Substitutions in a minibinder against bacterial single-stranded DNA-binding protein

The target is bacterial single-stranded DNA-binding protein: MSINKAILVGNVGRDPDVRYLDKNVAVANFSLATTERGFTMQNGTQVPDRTEWHNIVAWRGLAELAEKYIKKGSQLYVEGKIQTRSWEKDGIKRYTTEIVADKIELLGRRSDRTESDVDTKVSESEKSVPPLLEDEDDLPF

The starting binder is: GMSLIELLKKLSKYFPEDDEEFYSIVYRVLFEEEEQKSPEFRREIAYSLMEAVSNLEEGKDELFKILIEFLKEQ

A model of the two together, with the target as the first chain:
Amino acid sequence: MSINKAILVGNVGRDPDVRYLDKNVAVANFSLATTERGFTMQNGTQVPDRTEWHNIVAWRGLAELAEKYIKKGSQLYVEGKIQTRSWEKDGIKRYTTEIVADKIELLGRRSDRTESDVDTKVSESEKSVPPLLEDEDDLPF
Amino acid sequence: GMSLIELLKKLSKYFPEDDEEFYSIVYRVLFEEEEQKSPEFRREIAYSLMEAVSNLEEGKDELFKILIEFLKEQ
């Protein structure tokens, strides 16, 4: 007898990719980030924050929930089973470890900067990205 | 010929919803859209399906027949 259980609270890294075999069998794939907070040891050593990325797979009703309600930045509670699948391509065997969800609860979303589509009439003048203009002396403008 | 999606839909009736081996194959086919028409990929999937079918308690003979006919078309 053994236990295979993952319990995660984290934030979605990208909008779910949802596919259908038929009307009754859907599957969703998305990433979920969990972060362990850092701390400072008594001897002054700093332990940094550590983020782990998890591949979440949801089937059927949970896939449909993901399609409708989960977006990049959504905060979720996830329970599931850890599974590693493999496949071979060009003679190279590859492995992927996934969390197959059996429960998902939506906890909300991080603040989401939606570029408003009411800006459809905004000409192509997007927010200038050149704040990334590195403060470099050799920029040619 | 029969598409991989049609093949999977036909076989899915025989597998329980929690069959990990079968549904890992479904997942792979659904997310490798570019490969679905490749004869090499279609044969690989068919062989993987034969292995999953071999573990069924019922329906093996019917499903092997379907898979053999699918393979003959590749």

All structures and effects described here are computed predictions, and none has been verified by measurement.

In the K9E, Y27E and R28E variant, the predicted bond with the target is far weaker than in the starting binder, which remains the template. No reliable pose emerges. In the template, binder Tyr27 rests against target Val27, Val57, Trp59 and Arg85, Lys9 meets target Leu21 and Asp22, and Arg28 only grazes the target. A carboxylate in place of the well-packed ring is a likely cause, but the three substitutions cannot be separated.

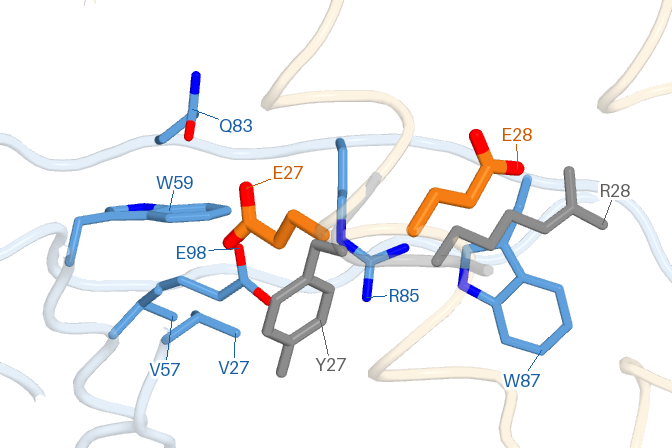
Y27E and R28E near target Val27, Val57, Trp59, Arg85 and Trp87, with old side chains in gray, new ones in orange and target residues in blue. Throughout, dashed lines are the polar contacts of just the one model drawn; the text counts only contacts that most of the models share.

As long as L30K is included, the binder is expected to fall far short of the template. Binder Leu30 lies against target Arg19, Tyr20 and Leu21, and its backbone hydrogen-bonds to Arg19. With lysine the binder has no dependable placement, plausibly because a positive charge now sits beside that arginine where a nonpolar side chain fitted.

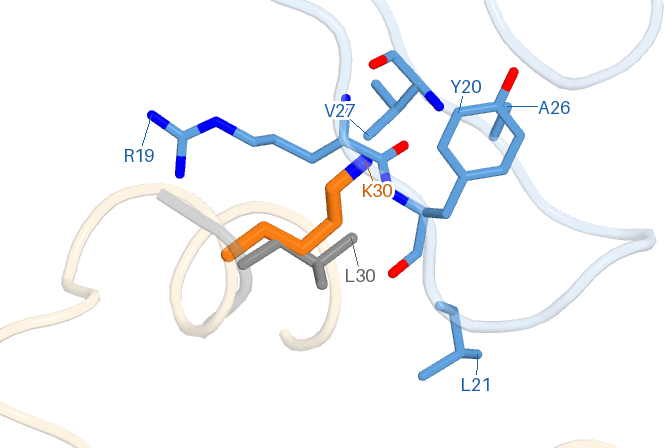
L30K laid onto the template's pose, with target Arg19, Tyr20, Leu21 and Val27.

Our model estimates that K9R boosts binding. Binder Lys9 touches target Leu21 and Asp22. Arginine gives up the Asp22 contact but stays against Leu21 and adds a hydrogen bond to its backbone. The guanidinium group offers several hydrogen-bond donors, so the new bond is a reasonable explanation. This variant becomes the template.

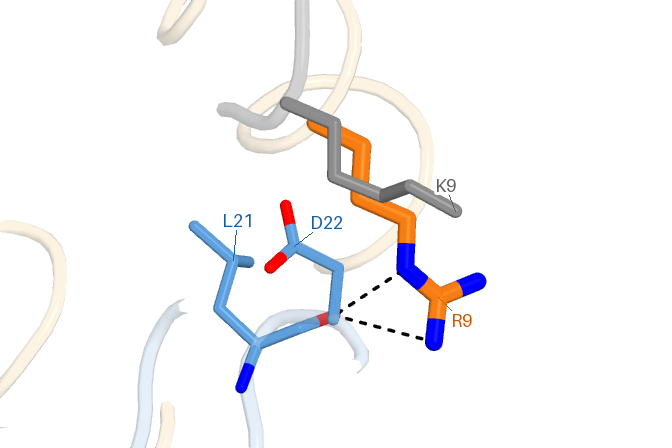
K9R beside target Leu21 and Asp22.

With F31K, the binder's predicted hold on the target loosens sharply. The ring of binder Phe31 spreads across target Asp17, Arg19, Val27 and Asn29, whereas the lysine variant cannot be placed with confidence. Lysine could in principle pair with that aspartate, but a thin, flexible chain seems a poor replacement for a broad ring.

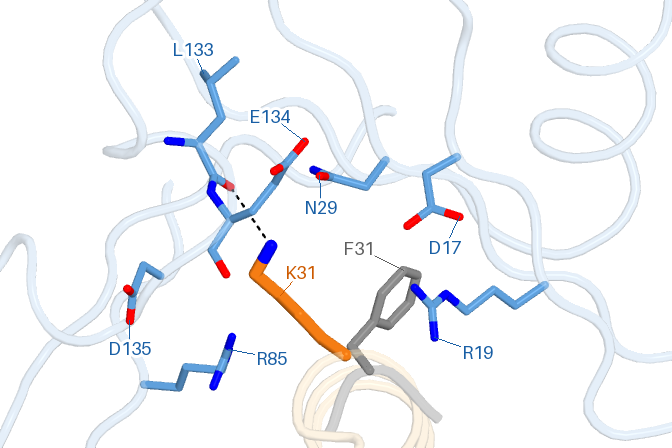
F31K with target Asp17, Arg19, Asn29 and Arg85.

In the F31V variant, the modelled bond with the target is much weaker than in the template. Valine keeps binder position 31 nonpolar, yet the binding pose is uncertain. Hydrophobicity alone appears insufficient, and the short, branched side chain probably cannot cover the patch that phenylalanine spans.

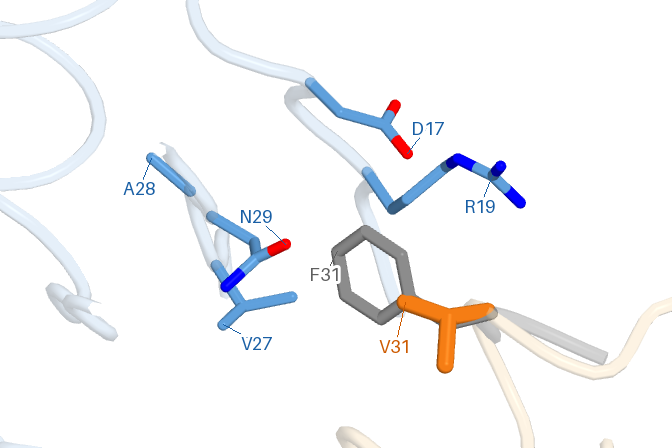
F31V with target Asp17, Arg19, Val27 and Asn29.

As long as S12V is included, the binder is predicted to outbind the template. Binder Ser12, on the first helix, only brushes target Leu21 and Asp22, while valine settles against Leu21. Its methyl groups likely extend the nonpolar cover that binder Leu8, Val26 and Leu30 give this leucine. S12V joins K9R in the template.

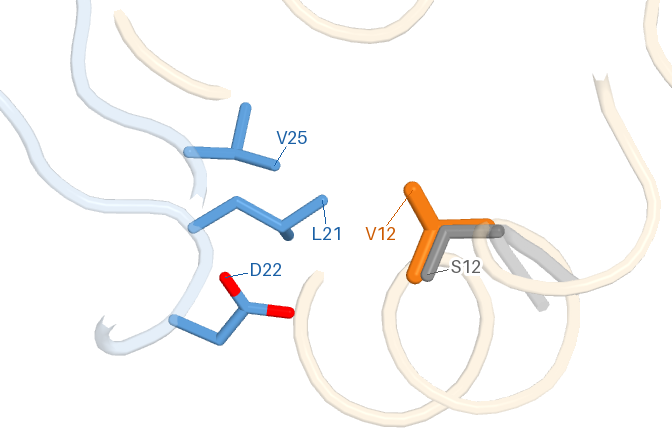
S12V beside target Leu21, Asp22 and Val25.

Our model estimates that L8K greatly diminishes binding. Binder Leu8 belongs to the same cluster around target Leu21, and with lysine no convincing complex forms. The probable cost is stripping water from a charged group to hold it against a hydrocarbon side chain.

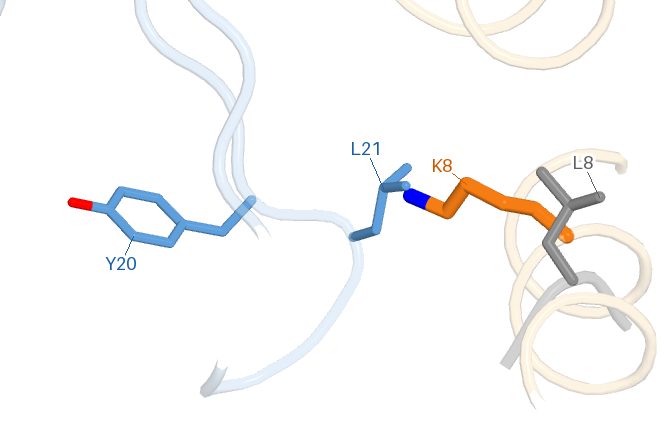
L8K beside target Tyr20 and Leu21.

With E20D, S24N and E33P, the computed hold on the target is about unchanged. Binder position 20 trades a hydrogen bond to target Gln83 for a salt bridge with target Lys81. Binder Asn24 leans on target Arg85, which serine hardly reached, while proline at binder position 33 removes the salt bridge to target Arg19. Gains and losses may cancel, or each may be small. The template stays as it is.

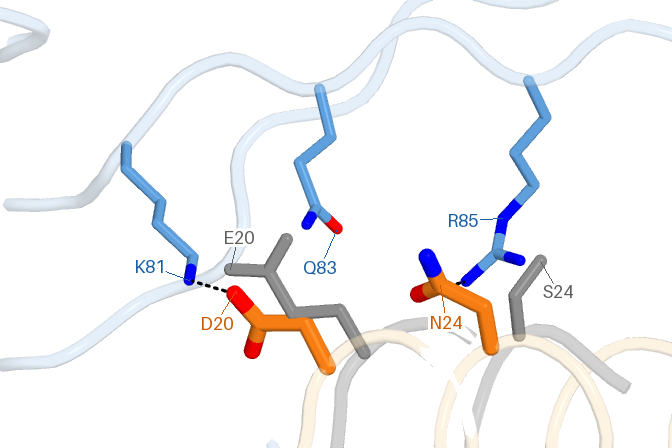
E20D and S24N with target Lys81, Gln83 and Arg85.

In the L30W variant, predicted binding is far weaker than in the template. Leucine's fit against target Arg19, Tyr20 and Leu21 gives way to an unresolved pose. Tryptophan is largely nonpolar, so its bulk is the likelier problem at a position where the binder's backbone comes close enough to hydrogen-bond to the target.

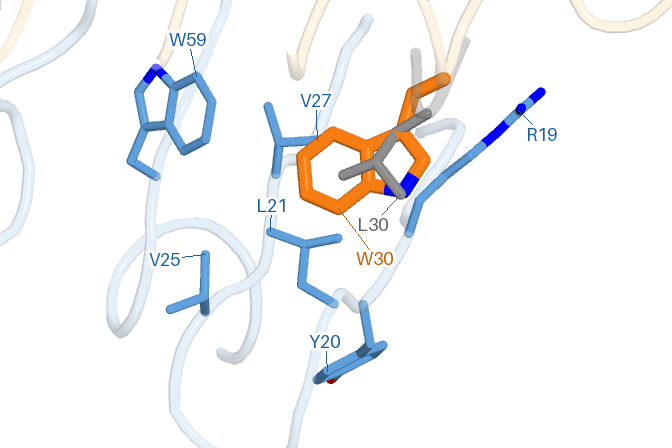
L30W among target Arg19, Tyr20, Leu21, Val27 and Trp59.

As long as it carries Y27K, the binder is expected to underperform the template by a wide margin. Binder Tyr27 covers target Val27, Val57, Trp59 and Arg85 and hydrogen-bonds to target Asn29 and Glu98. The lysine variant has no trustworthy pose, which suggests that the site needs the ring, its hydroxyl or both. Losing this tyrosine might also be enough to explain the first variant.

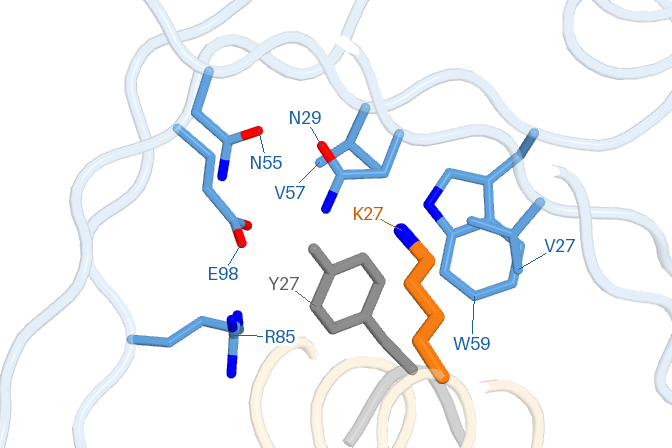
Y27K laid onto the template's pose, with target Val27, Asn29, Val57, Trp59, Arg85 and Glu98.

Our model estimates that E20D, R28D and L67V together strengthen binding. Binder Asp20 again exchanges the hydrogen bond to target Gln83 for a salt bridge with Lys81. Binder Arg28 lay against target Trp87, whereas Asp28 pairs with target Arg85. Binder position 67 has no lasting target contact with either side chain. Matching acids to two basic target residues plausibly helps, although no substitution is isolated. All three enter the template.

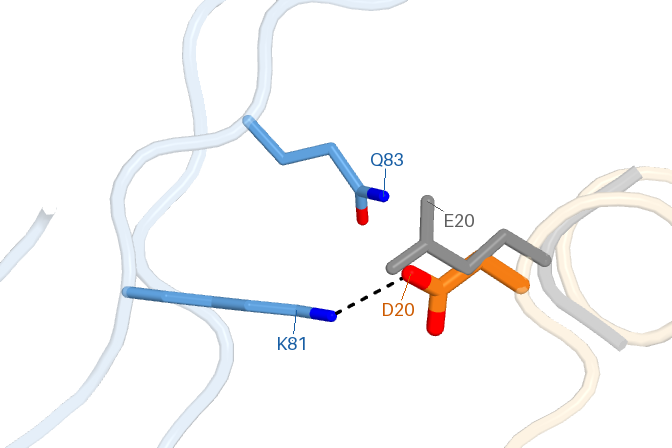
E20D beside target Lys81 and Gln83.

With R9M, the binder's modelled hold loosens. Methionine still touches target Leu21, but its side chain cannot donate the hydrogen bond that binder Arg9 makes to that residue's backbone. This supports the idea that arginine's advantage comes from the polar bond, and Arg9 is kept.

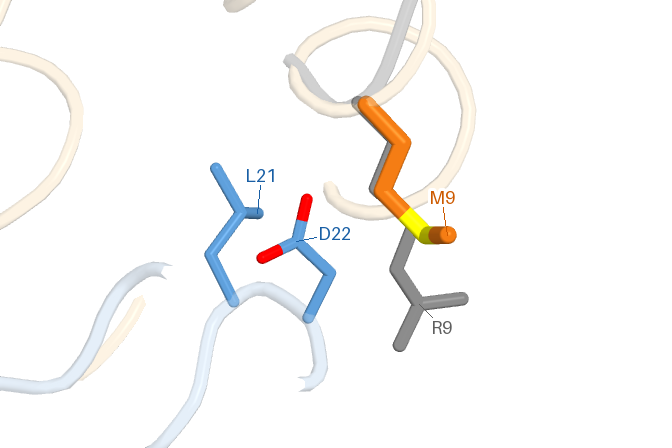
R9M beside target Leu21 and Asp22.

In the L8F variant, the computed bond with the target is much weaker than in the template. Binder Phe8 still meets target Leu21, but binder Val26 loses that leucine and binder Leu30 loses target Tyr20. A new contact between binder Asp20 and target Gln83 does not make up the difference. The larger ring may wedge the neighbouring side chains away from the target.

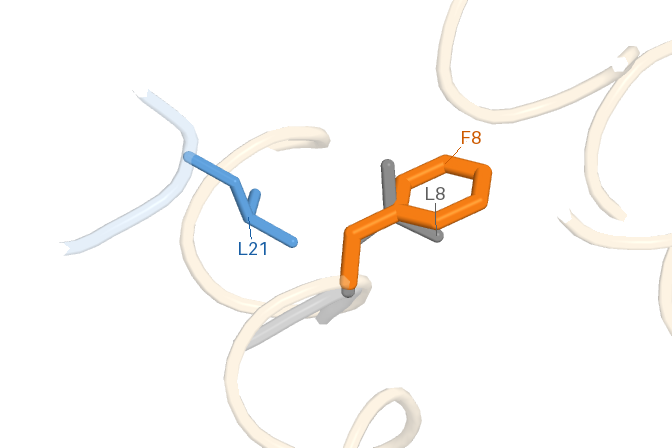
L8F beside target Leu21.

As long as L30I and E33K are included, the binder is predicted to trail the template. Binder Ile30 keeps the backbone hydrogen bond to target Arg19 but touches target Val27 instead of Tyr20. Binder Lys33 puts a positive charge near Arg19, where glutamate made a salt bridge. Binder Val26 and Tyr27 also lose target Leu21 and Val27, respectively, while binder Asp20 gains target Gln83. Repulsion, altered packing or both could be responsible.

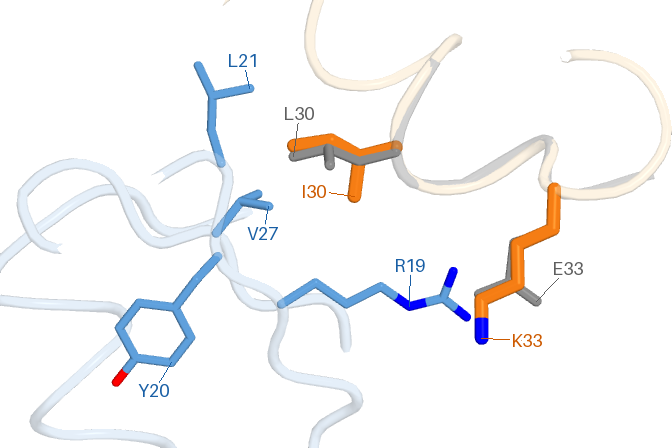
L30I and E33K with target Arg19, Tyr20, Leu21 and Val27.

Our model estimates that R9L, V12Y and F31N together cut binding severely, leaving the pose in doubt. Leucine cannot form binder Arg9's hydrogen bond, tyrosine adds bulk where binder Val12 met target Leu21, and asparagine removes the binder's Phe31 ring. The earlier results at position 31 make F31N a suspect, though the other two may contribute.

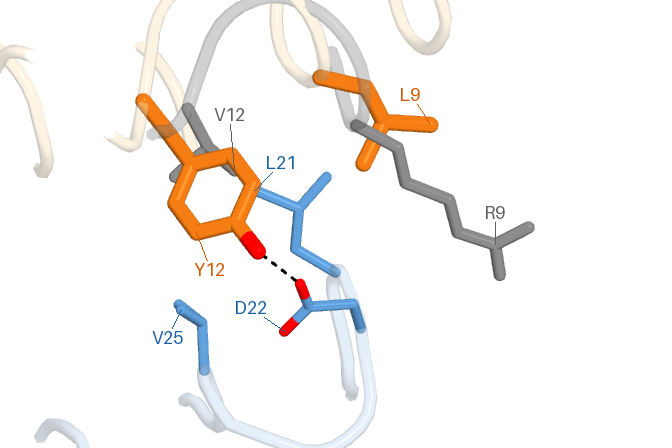
V12Y and R9L with target Leu21, Asp22 and Val25.

With L30F, the predicted hold on the target slackens. Binder Phe30 retains leucine's contacts and also reaches target Val27. Binder Tyr27 loses that valine and now lies against target Asn29 and Glu98. The new ring may be nudging the tyrosine from its seat, so an added contact at one position can come at a neighbour's expense. Leu30 stays.

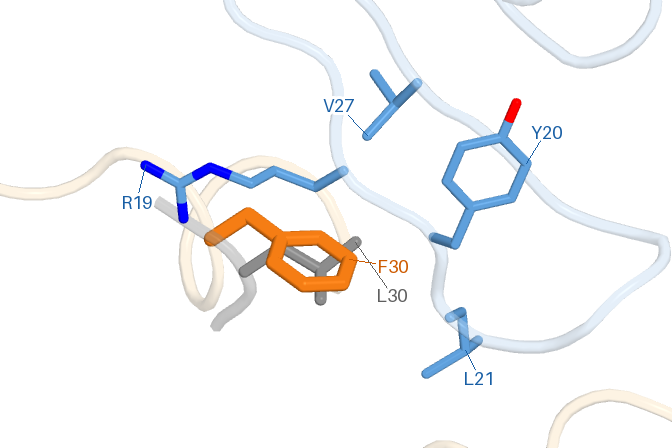
L30F with target Arg19, Tyr20, Leu21 and Val27.

In the F31D variant, modelled binding is far weaker than in the template. The ring's packing disappears, and binder Asp31 sits close to the like charge of target Asp17. Binder Tyr27 moves against target Asn29 and loses its hydrogen bond to target Glu98. Repulsion probably adds to the damage, but lysine and valine also fare badly here, so the missing ring is the likely common cause.

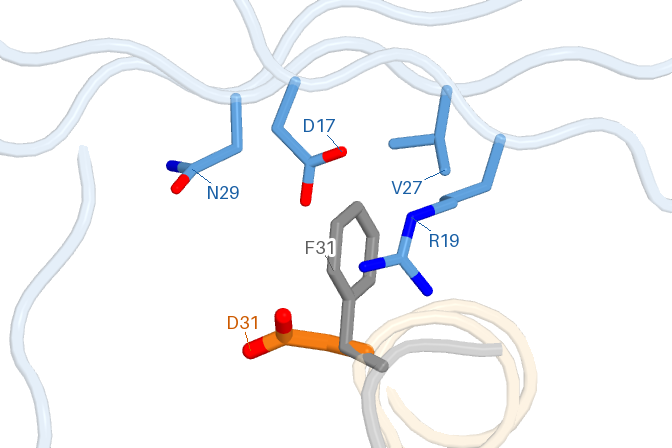
F31D with target Asp17, Arg19, Val27 and Asn29.

As long as S24N and I68R are included, the binder is expected to outbind the template. Binder Ser24 hydrogen-bonds to target Arg85 in this template, whereas Asn24 simply rests against it. Binder Tyr27 loses its contact with target Arg85 and its hydrogen bond to target Glu98, and binder position 68 has no persistent target contact before or after. The contacts do not explain the gain, and neither substitution can be credited alone. Both are kept.

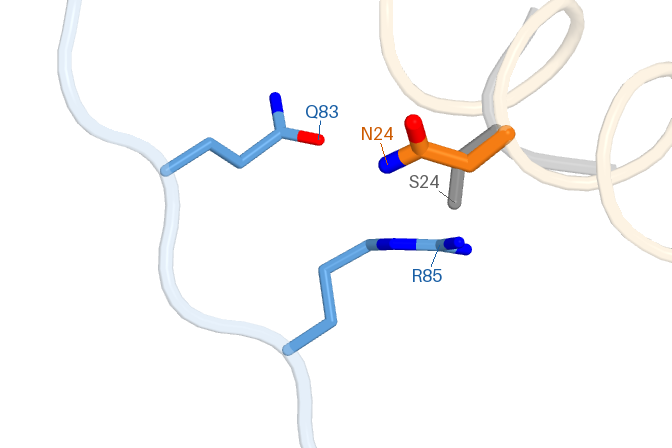
S24N beside target Gln83 and Arg85.

This last variant is the best overall and is predicted to bind far better than the start, with a confidently modelled interface. It carries K9R, S12V, E20D, S24N, R28D, L67V and I68R.

Its sequence is: GMSLIELLRKLVKYFPEDDDEFYNIVYDVLFEEEEQKSPEFRREIAYSLMEAVSNLEEGKDELFKIVREFLKEQ

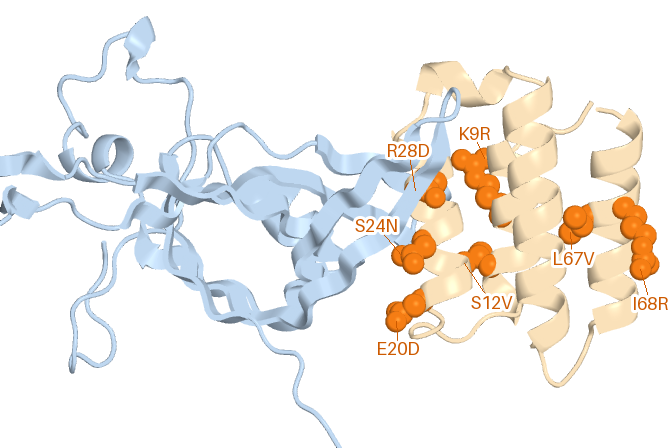
The whole final complex, with the target in pale blue, the binder in pale orange and side chains that differ from the start as orange spheres.

The predictions favor an interface centred on the binder's second helix, lying across the target's strands. Binder position 27 suits tyrosine, which covers target Val27, Val57 and Trp59 and hydrogen-bonds to Asn29. Binder position 30 suits leucine against target Arg19, Tyr20 and Leu21, and position 31 suits a phenylalanine ring over target Asp17, Arg19, Val27 and Asn29. Target Leu21 is best enclosed by modestly sized aliphatic side chains, here binder Leu8, Val12, Val26 and Leu30, with binder Arg9 bonding to its backbone.

Around this core, the favored design sets acids against the target's basic residues: binder Asp20 with Lys81, Asp28 with Arg85, Glu33 with Arg19 and Glu17 with Arg60, although none of these pairs is tested alone. Binder Tyr23 and Val26 both lie against target Trp59 and are never varied. The predictions argue against lysine at binder positions 8, 27, 30 and 31, aromatic bulk at 8 or 30, and a small or charged replacement for Phe31.